Side-chain changes in a nanobody designed against an ester cyclase

Target, an ester cyclase from Alphaproteobacteria: MTPAELVEGLYADCLNKRQLDRLDEYLAPGFVGANGENGPEGFRRTIERMVTAFPDLQFEIEDLFAADDKVCLRWRFRAAQLGPLAGVAATGKMVVQEGIAIYHASDGKLSRAWLQVDRLGVLQQIGAVTL

Starting nanobody, numbered sequentially along the chain: EVQLVESGGGLVQPGGSLRLSCAASGRDFKPHVMAWYRQAPGKGRELVAGITYNGFAGYADSVKGRFTISRDNAKNTLYLQMNSLRPEDTAVYYCAAIVILKDNPHGHEYPDQRYWGQGTLVTVSS

Co-folded model of the target and the binder:
């Protein structure tokens, strides 16, 4: 799979379909996630926390482009906060979360990711922070 | 006009079970989320459990594993099965229906309208 196909498949076939037992098809054993996740299992735990907070979460890819071994994507989701998030009890509020991720591919699998996400914006939407 | 009517509350001993129901009425009413909130004396209203139209459910940590939320979309009815009840579960339980007012796929907000029932009292006491 090309780097772009790896990222598209990760989001569409793994994350959105909750087929997390297939993460090792996309992520290398030595994968390092944006928050220090180790391998497919570390990434699984991050996704499970997100799905716990937002059970109906579906990633929408807004932009995706690749150059050599790197893929950049802009994603978002719209979901209800029906579980705890960052120490904030479930509110039932509908939220929008947006992010930009960069993935590196090596040896036919994703090896590393960086992520920027509007976490303050989500905390404002659920009423945990007022600016 | 939307109306939500809760039933099934009552007095129960610790360790007991109750099943709450909430019947929603209104023409073409298909809420995106239905939820149970509760309010104990002297406390704010907190979400207990919520469920989306497609059946994705979430729970407060304090009730996870003991309570089960479900909905019947054909009957427009929401349920809460409450098992292993504890004195700290004593509260007025409110049914809520949450409708998205505007789905802006590029916006930074997701405004909703919330409809509330009048509540049903659950008392857990020996």
């Amino acid at each position: 799979m090309t780097p772009a196909e790896l990222v598209e498949g990760l989001y569409a076939d793994c994350l959105n379909k909750r087929q997390l037992d297939r993460l090792d098809e996309y992520l290398a054993p030595g994968f390092v996630g944006a928050n220090g996740e180790n391998g497919p299992e570390g990434f699984r735990r991050t996704i499970e926390r997100m799905v716990t907070a937002f059970p109906d979460l579906q990633f929408e890819i807004e932009d995706l482009f690749a150059a050599d071994d790197k893929v950049c994507l802009r994603w978002r989701f719209r979901a209800a906060q029906l579980g705890p998030l960052a120490g904030v009890a479930a509110t039932g509020k509908m939220v929008v979360q947006e992010g930009i991720a960069i993935y590196h591919a090596s040896d036919g699998k994703l090896s590393r990711a960086w992520l920027q996400v509007d976490r303050l914006g989500v905390l404002q939407q659920i009423g945990a922070v007022t600016l | 006009e939307v109306q939500l009517v809760e039933s099934g509350g009552g007095l129960v001993q610790p360790g007991g079970s109750l099943r709450l129901s909430c019947a929603a009425s209104g023409r073409d009413f298909k809420p995106h989320v239905m939820a149970w909130y509760r309010q104990a004396p002297g406390k704010g209203r907190e979400l207990v459990a919520g469920i989306t139209y497609n059946g994705f459910a979430g729970y407060a940590d304090s009730v996870k594993g003991r309570f089960t939320i479900s909905r019947d979309n054909a009957k427009n009815t929401l349920y809460l099965q409450m098992n292993s009840l504890r004195p700290e579960d004593t509260a007025v339980y409110y049914c809520a229906a949450i409708v998205i007012l505007k789905d802006n796929p590029h916006g930074h907000e997701y405004p909703d309208q919330r409809y509330w029932g009048q509540g049903t009292l659950v008392t857990v006491s020996s």

All structures and binding effects described here are computational predictions, and none has been measured experimentally.

(1) Binder Ile51, in CDR2, changes to Phe. In the starting design, which serves as the first reference, it only grazes target Leu82. The change is predicted to be deleterious and is dropped. No reliable binding pose emerges, and so marginal a contact does not explain the loss, although an aromatic ring may fit poorly within the nanobody itself.

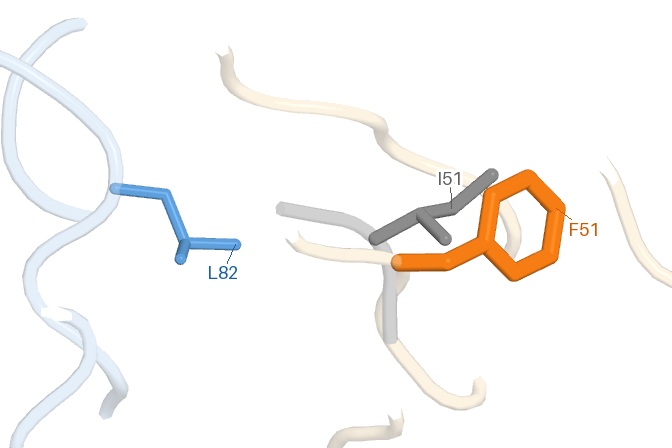
Ile51 to Phe near target Leu82, with the old side chain in gray, the new one in orange and the target in blue. These views use one predicted model apiece and draw its polar contacts as dashes; the text goes by what most predictions agree on, which may be fewer bonds.

(2) Two CDR2 changes are combined, Thr52 to Val and Gly58 to Pro. Thr52 rests against target Asp56, while Gly58 lies just within reach of target Leu82. The pair is predicted to be strongly deleterious, and the reference stands. The variant cannot be placed confidently on the target. Proline may distort the backbone, but its effect cannot be separated from the loss of the threonine hydroxyl.

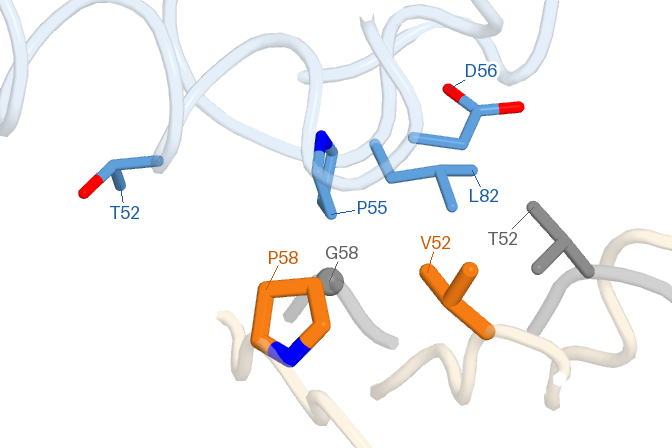
Binder Thr52 to Val and Gly58 to Pro, with the target's Thr52, Pro55, Asp56 and Leu82.

(3) This variant carries Gly58 to Ala, beside target Leu82, and Pro105 to Tyr in CDR3, where the proline backbone hydrogen-bonds to target Arg76. A strongly deleterious effect is predicted, so neither change is kept. The binding mode is uncertain. Removing proline could loosen the loop that meets Arg76, though neither change is tested alone.

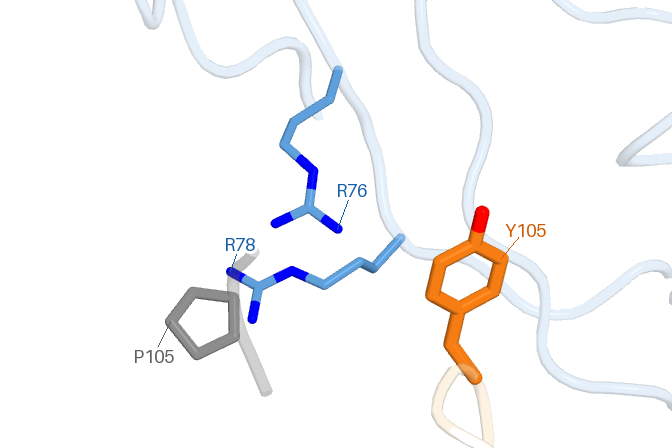
Pro105 to Tyr, overlaid on the reference pose, with target Arg76 and Arg78.

(4) Binder Gly58, which makes only glancing contact with target Leu82, changes to Ile on its own. The variant is predicted to be strongly deleterious and is discarded. It yields no dependable model of the complex. A plausible inference is that the space beside Leu82 cannot hold a bulky, β-branched side chain, even a hydrophobic one.

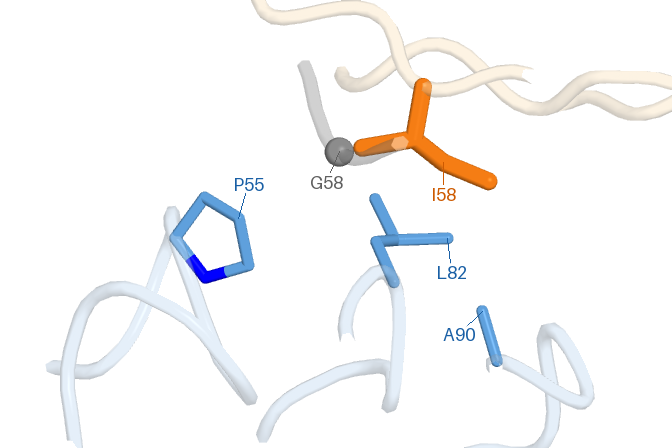
Gly58 to Ile, with target Pro55, Leu82 and Ala90.

(5) Thr52 to Ile is paired with Gly58 to Tyr, replacing the binder residues that face target Asp56 and Leu82, respectively. Together they are predicted to be strongly deleterious, leaving the reference unchanged. No pose is well defined. Crowding by the large ring at position 58 would agree with variant 4, and the contribution of Ile52 is unknown.

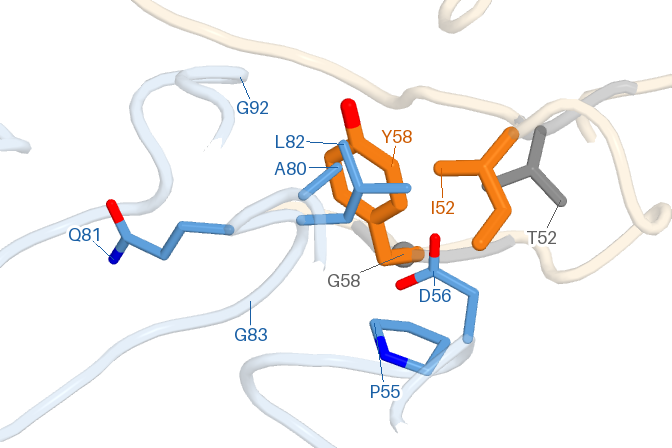
Thr52 to Ile and Gly58 to Tyr, overlaid on the reference pose, with target residues including Pro55, Asp56 and Leu82.

(6) In CDR3, Pro105 changes to Tyr and His108 to Asp. Pro105 forms the backbone hydrogen bond to target Arg76, and His108 brushes target Val96, Glu98 and Gln125. The combination is predicted to be deleterious and is set aside. Its contacts cannot be assigned with confidence. Aspartate might be repelled by Glu98, or the loop might depend on the rigidity of proline.

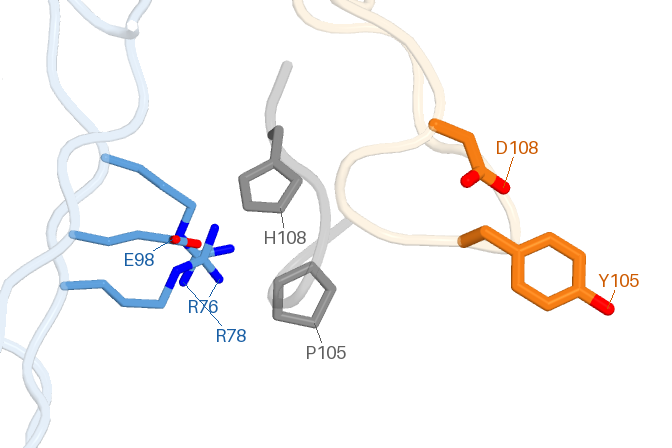
Pro105 to Tyr and His108 to Asp, overlaid on the reference pose, with target Arg76, Arg78 and Glu98.

(7) Gly58 to Ala, next to target Leu82, now accompanies Gly107 to Glu, at a CDR3 position whose backbone hydrogen-bonds to target Arg76. The predicted effect is strongly deleterious, and the starting design remains the reference. The variant has no trustworthy pose. Glutamate might seem suited to the nearby arginines, but target Glu98 is also close and could oppose it.

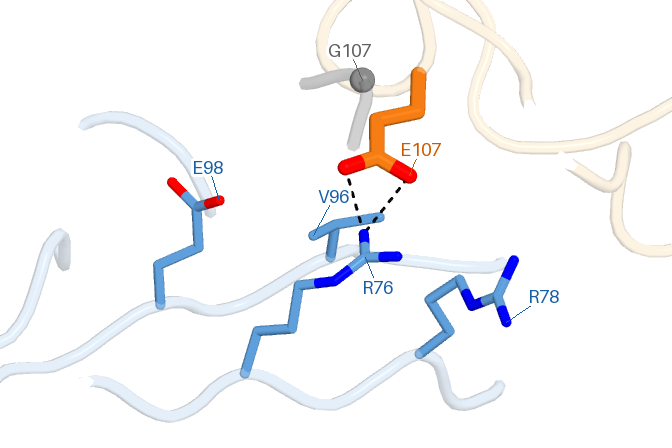
Gly107 to Glu, with target Arg76, Arg78, Val96 and Glu98.

(8) The changes are Gly58 to Met, near target Leu82, and Tyr110 to Lys in CDR3. Tyr110 lies across target Arg78, Met94, Val95 and Val96. This variant is predicted to be strongly deleterious and is not retained. Without a reliable complex, two explanations remain open: methionine may overfill position 58, and lysine gives up a broad aromatic surface while bringing positive charge toward Arg78.

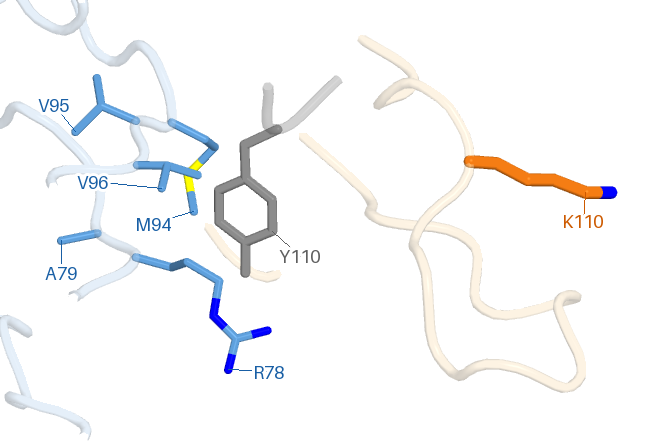
Tyr110 to Lys, overlaid on the reference pose, with target Arg78, Ala79, Met94, Val95 and Val96.

(9) Thr52 to Leu is combined with Arg114 to Tyr in CDR3. Thr52 contacts target Asp56, and Arg114 sits close to the likewise positive target Lys93. The pair is predicted to be beneficial, and the variant becomes the reference. Leu52 reaches target Pro55 and Leu82 as well as Asp56, and Tyr114 hydrogen-bonds to the backbone of target Met94. Elsewhere, binder His32 gains contact with Asp56 and binder Asp112 forms a salt bridge with target Arg78, while binder Tyr110 loses its packing against Arg78. Wider nonpolar contact and relief of charge repulsion may both contribute.

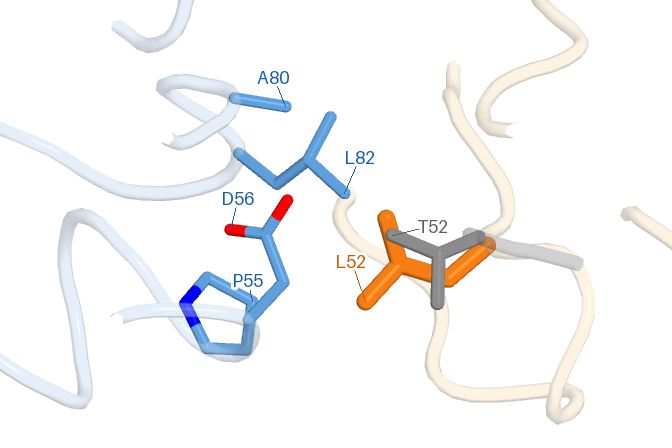
Thr52 to Leu, with target Pro55, Asp56, Ala80 and Leu82.

(10) Binder Gly58 changes to Ala and Gly107 to Arg. In the new reference these glycines only skim target Leu82 and Arg76, respectively. A beneficial effect is predicted, and both changes enter the reference. Ala58 packs against Leu82, Arg107 makes no persistent target contact, and binder Leu52 loses its contact with target Pro55. The methyl group plausibly fills a small gap, but cannot be credited alone. Ala58 also appears in variants 3 and 7, so its value may depend on the accompanying changes.

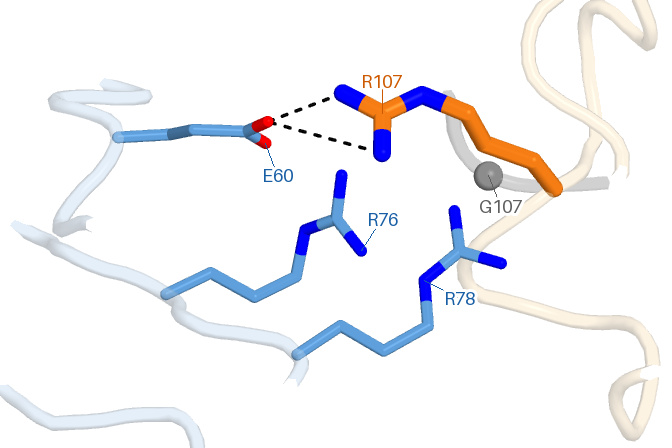
Gly107 to Arg, with target Glu60, Arg76 and Arg78.

(11) This variant has Ala58 to Ile and Tyr114 to Gln. Ala58 sits against target Leu82, and Tyr114 hydrogen-bonds to the target backbone at Met94. The changes are predicted to be strongly deleterious and are dropped. No convincing pose is found. Isoleucine again seems too large for position 58, as in variant 4, and the shorter glutamine may fail to reach the backbone that tyrosine engages.

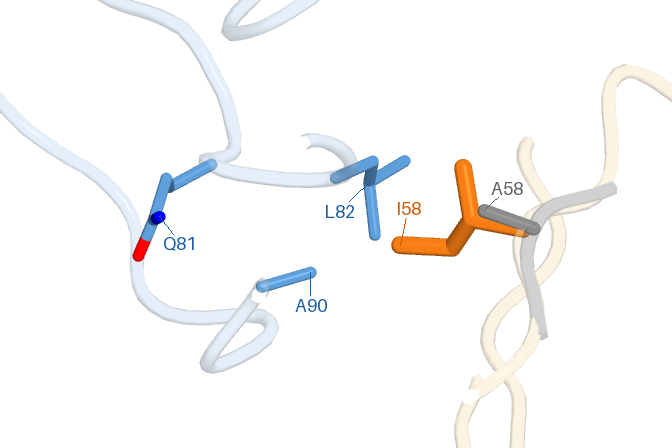
Ala58 to Ile, overlaid on the reference pose, with target Gln81, Leu82 and Ala90.

(12) Asn54, a CDR2 residue with no consistent target contact, changes to Ser. The change is predicted to be neutral, and the reference keeps Asn54. Serine is equally uninvolved, although binder Asp103 gains a salt bridge with target Arg78 relative to the reference. Exchanging small polar residues outside the contact surface appears to matter little.

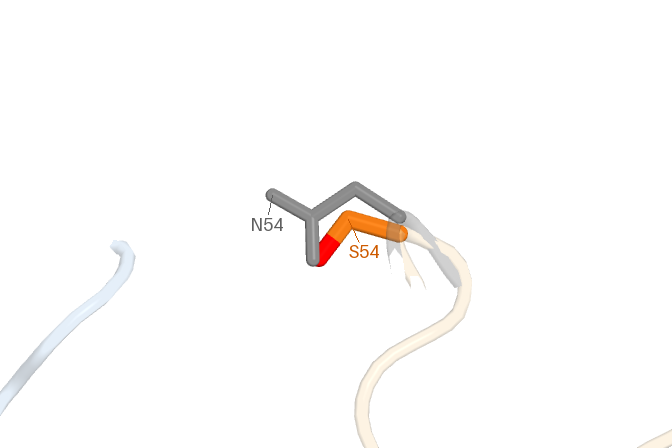
Asn54 to Ser, with no target residue close enough to be drawn.

(13) His32 in CDR1 changes to Asn. The histidine hydrogen-bonds to target Asp56 and lies against both that residue and target Met94. Its replacement is predicted to be strongly deleterious, so His32 stays. Asn32 holds no lasting contact and the pose shifts. New contacts appear from binder Tyr37, Leu52 and Tyr114 to target Gly92, Pro55 and Met94, respectively, but do not compensate. Asparagine probably lacks the reach and ring surface that let histidine bond and pack at once.

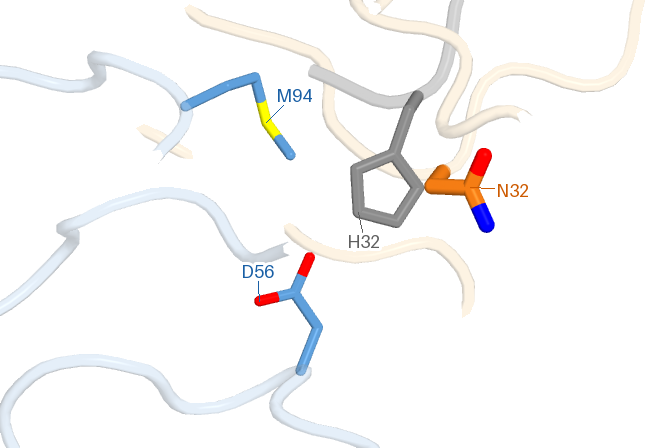
His32 to Asn, with target Asp56 and Met94.

(14) Ile100, a CDR3 residue lying against target Arg78 and Met94, changes to Arg. This change is predicted to be beneficial and is carried into the reference. Arg100 keeps the Met94 contact, forms a salt bridge with target Asp56 and hydrogen-bonds to the backbone of Arg78. Binder Tyr110 also gains packing against target Val96. Arginine's long aliphatic stem seems to stand in for isoleucine while its charged tip adds polar bonds, apparently outweighing the nearby positive charge of Arg78.

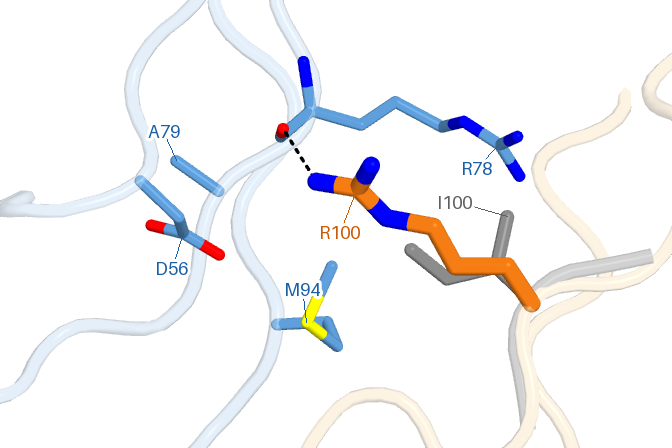
Ile100 to Arg, with target Asp56, Arg78, Ala79 and Met94.

(15) Adjacent CDR1 residues change together, Pro31 to Ile and His32 to Asn. Pro31 has no stable target contact, whereas His32 engages target Asp56 and Met94. The prediction is strongly deleterious, and the reference is unchanged. Neither new residue holds on to the target. Binder Val33 gains contact with target Ala80, but binder Leu101 loses its backbone hydrogen bond to target Arg78, and binder Tyr110 leaves target Val96. Given variant 13, removing histidine is probably enough to account for the result.

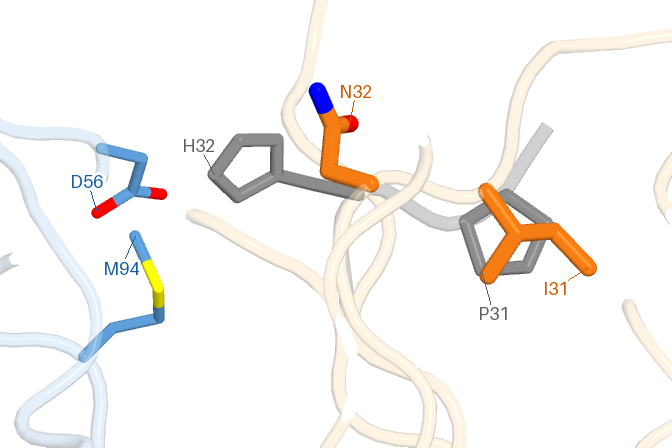
Pro31 to Ile and His32 to Asn, with target Asp56 and Met94.

(16) In CDR3, Ile98 changes to His and Asn104 to Arg. Ile98 rests on target Met94, and Asn104 has no regular partner on the target. The variant is predicted to be deleterious and is not adopted. His98 still touches Met94, while Arg104 remains unengaged. Binder Val33 and Tyr114 gain contacts with target Ala80 and Gly92, respectively. However, binder Arg100 and Leu101 lose their hydrogen bonds to target Arg78, even as the two arginine charges separate. A polar ring may suit Met94 less well and displace the loop, though the two changes are not tested apart.

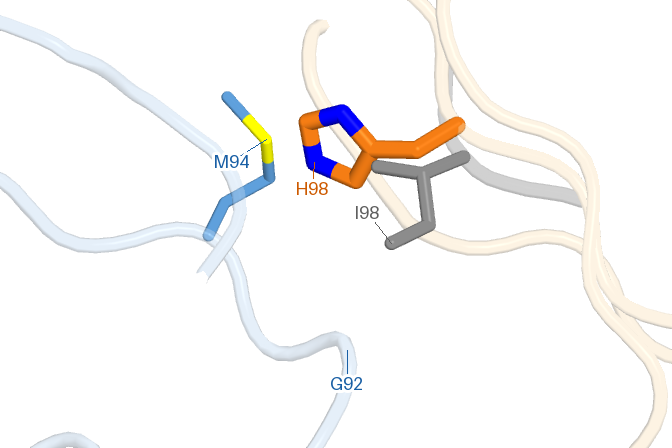
Ile98 to His, with target Gly92 and Met94.

(17) Leu101 to Pro is paired with Asp103 to Asn, both in CDR3. The Leu101 backbone hydrogen-bonds to target Arg78, and Asp103 forms salt bridges with target Arg76 and Arg78 while lying near target Glu60. The net effect is predicted to be neutral, so the reference is kept. Neither new residue maintains a target contact, and binder Tyr110 loses its packing against target Val96. Reduced repulsion may offset these losses, since the negative charge near Glu60 is gone and the charge of binder Arg100 is no longer close to that of Arg78.

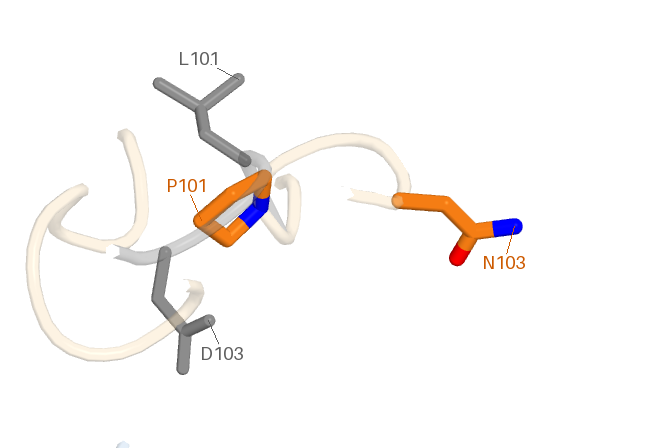
Leu101 to Pro and Asp103 to Asn, with the reference binder overlaid on the new pose and no target residue close enough to be drawn.

The best design overall is variant 14: EVQLVESGGGLVQPGGSLRLSCAASGRDFKPHVMAWYRQAPGKGRELVAGILYNGFAAYADSVKGRFTISRDNAKNTLYLQMNSLRPEDTAVYYCAAIVRLKDNPHRHEYPDQYYWGQGTLVTVSS

It carries Thr52 to Leu, Gly58 to Ala, Ile100 to Arg, Gly107 to Arg and Arg114 to Tyr. Together these changes are predicted to be strongly beneficial relative to the starting design, and the interface is modelled with moderate confidence.

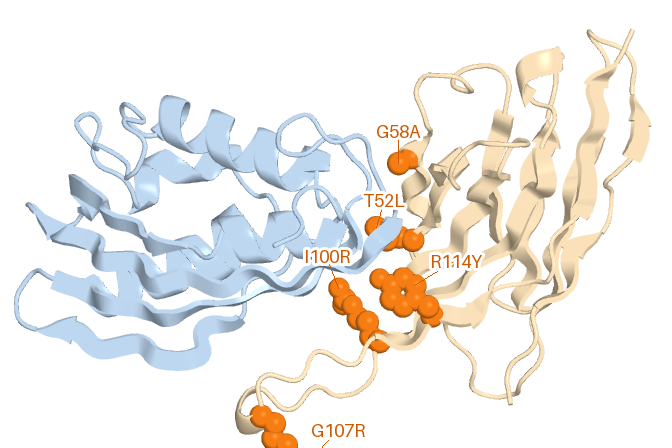
The whole final complex, with the target in pale blue, the binder in pale orange and the side chains that differ from the start as orange spheres.

The predictions favor a binder that covers the nonpolar side chains of target Met94 and Leu82 while offering polar partners to target Asp56. The clearest evidence comes from single changes, which support histidine at binder position 32 and arginine at 100, each bonding to Asp56 while packing against Met94. Paired changes support leucine at 52 and alanine at 58, both against Leu82, and tyrosine at 114, which bonds to the Met94 backbone in place of a positive charge near target Lys93. Binder Arg107 accompanies Ala58 but has no evident role at the interface.

Around this core, binder Ile98 adds hydrophobic contact with Met94, Asp112 pairs with target Arg78, and the aromatic Tyr110 spans target Arg76, Val96 and Glu98. Binder Phe56 covers target Pro55, and framework Tyr37 and Leu47 meet the target loop around Thr91, though these three are never varied. Serine at binder position 54 appears tolerated, as do proline at 101 and asparagine at 103 together, so a modelled salt bridge is not necessarily a net gain.

The predictions disfavor asparagine at binder position 32 and every tested variant with a residue larger than alanine at 58. More tentatively, because each comes with a second change, they also argue against His98, Tyr105, Glu107, Asp108, Lys110 and Gln114 in the binder.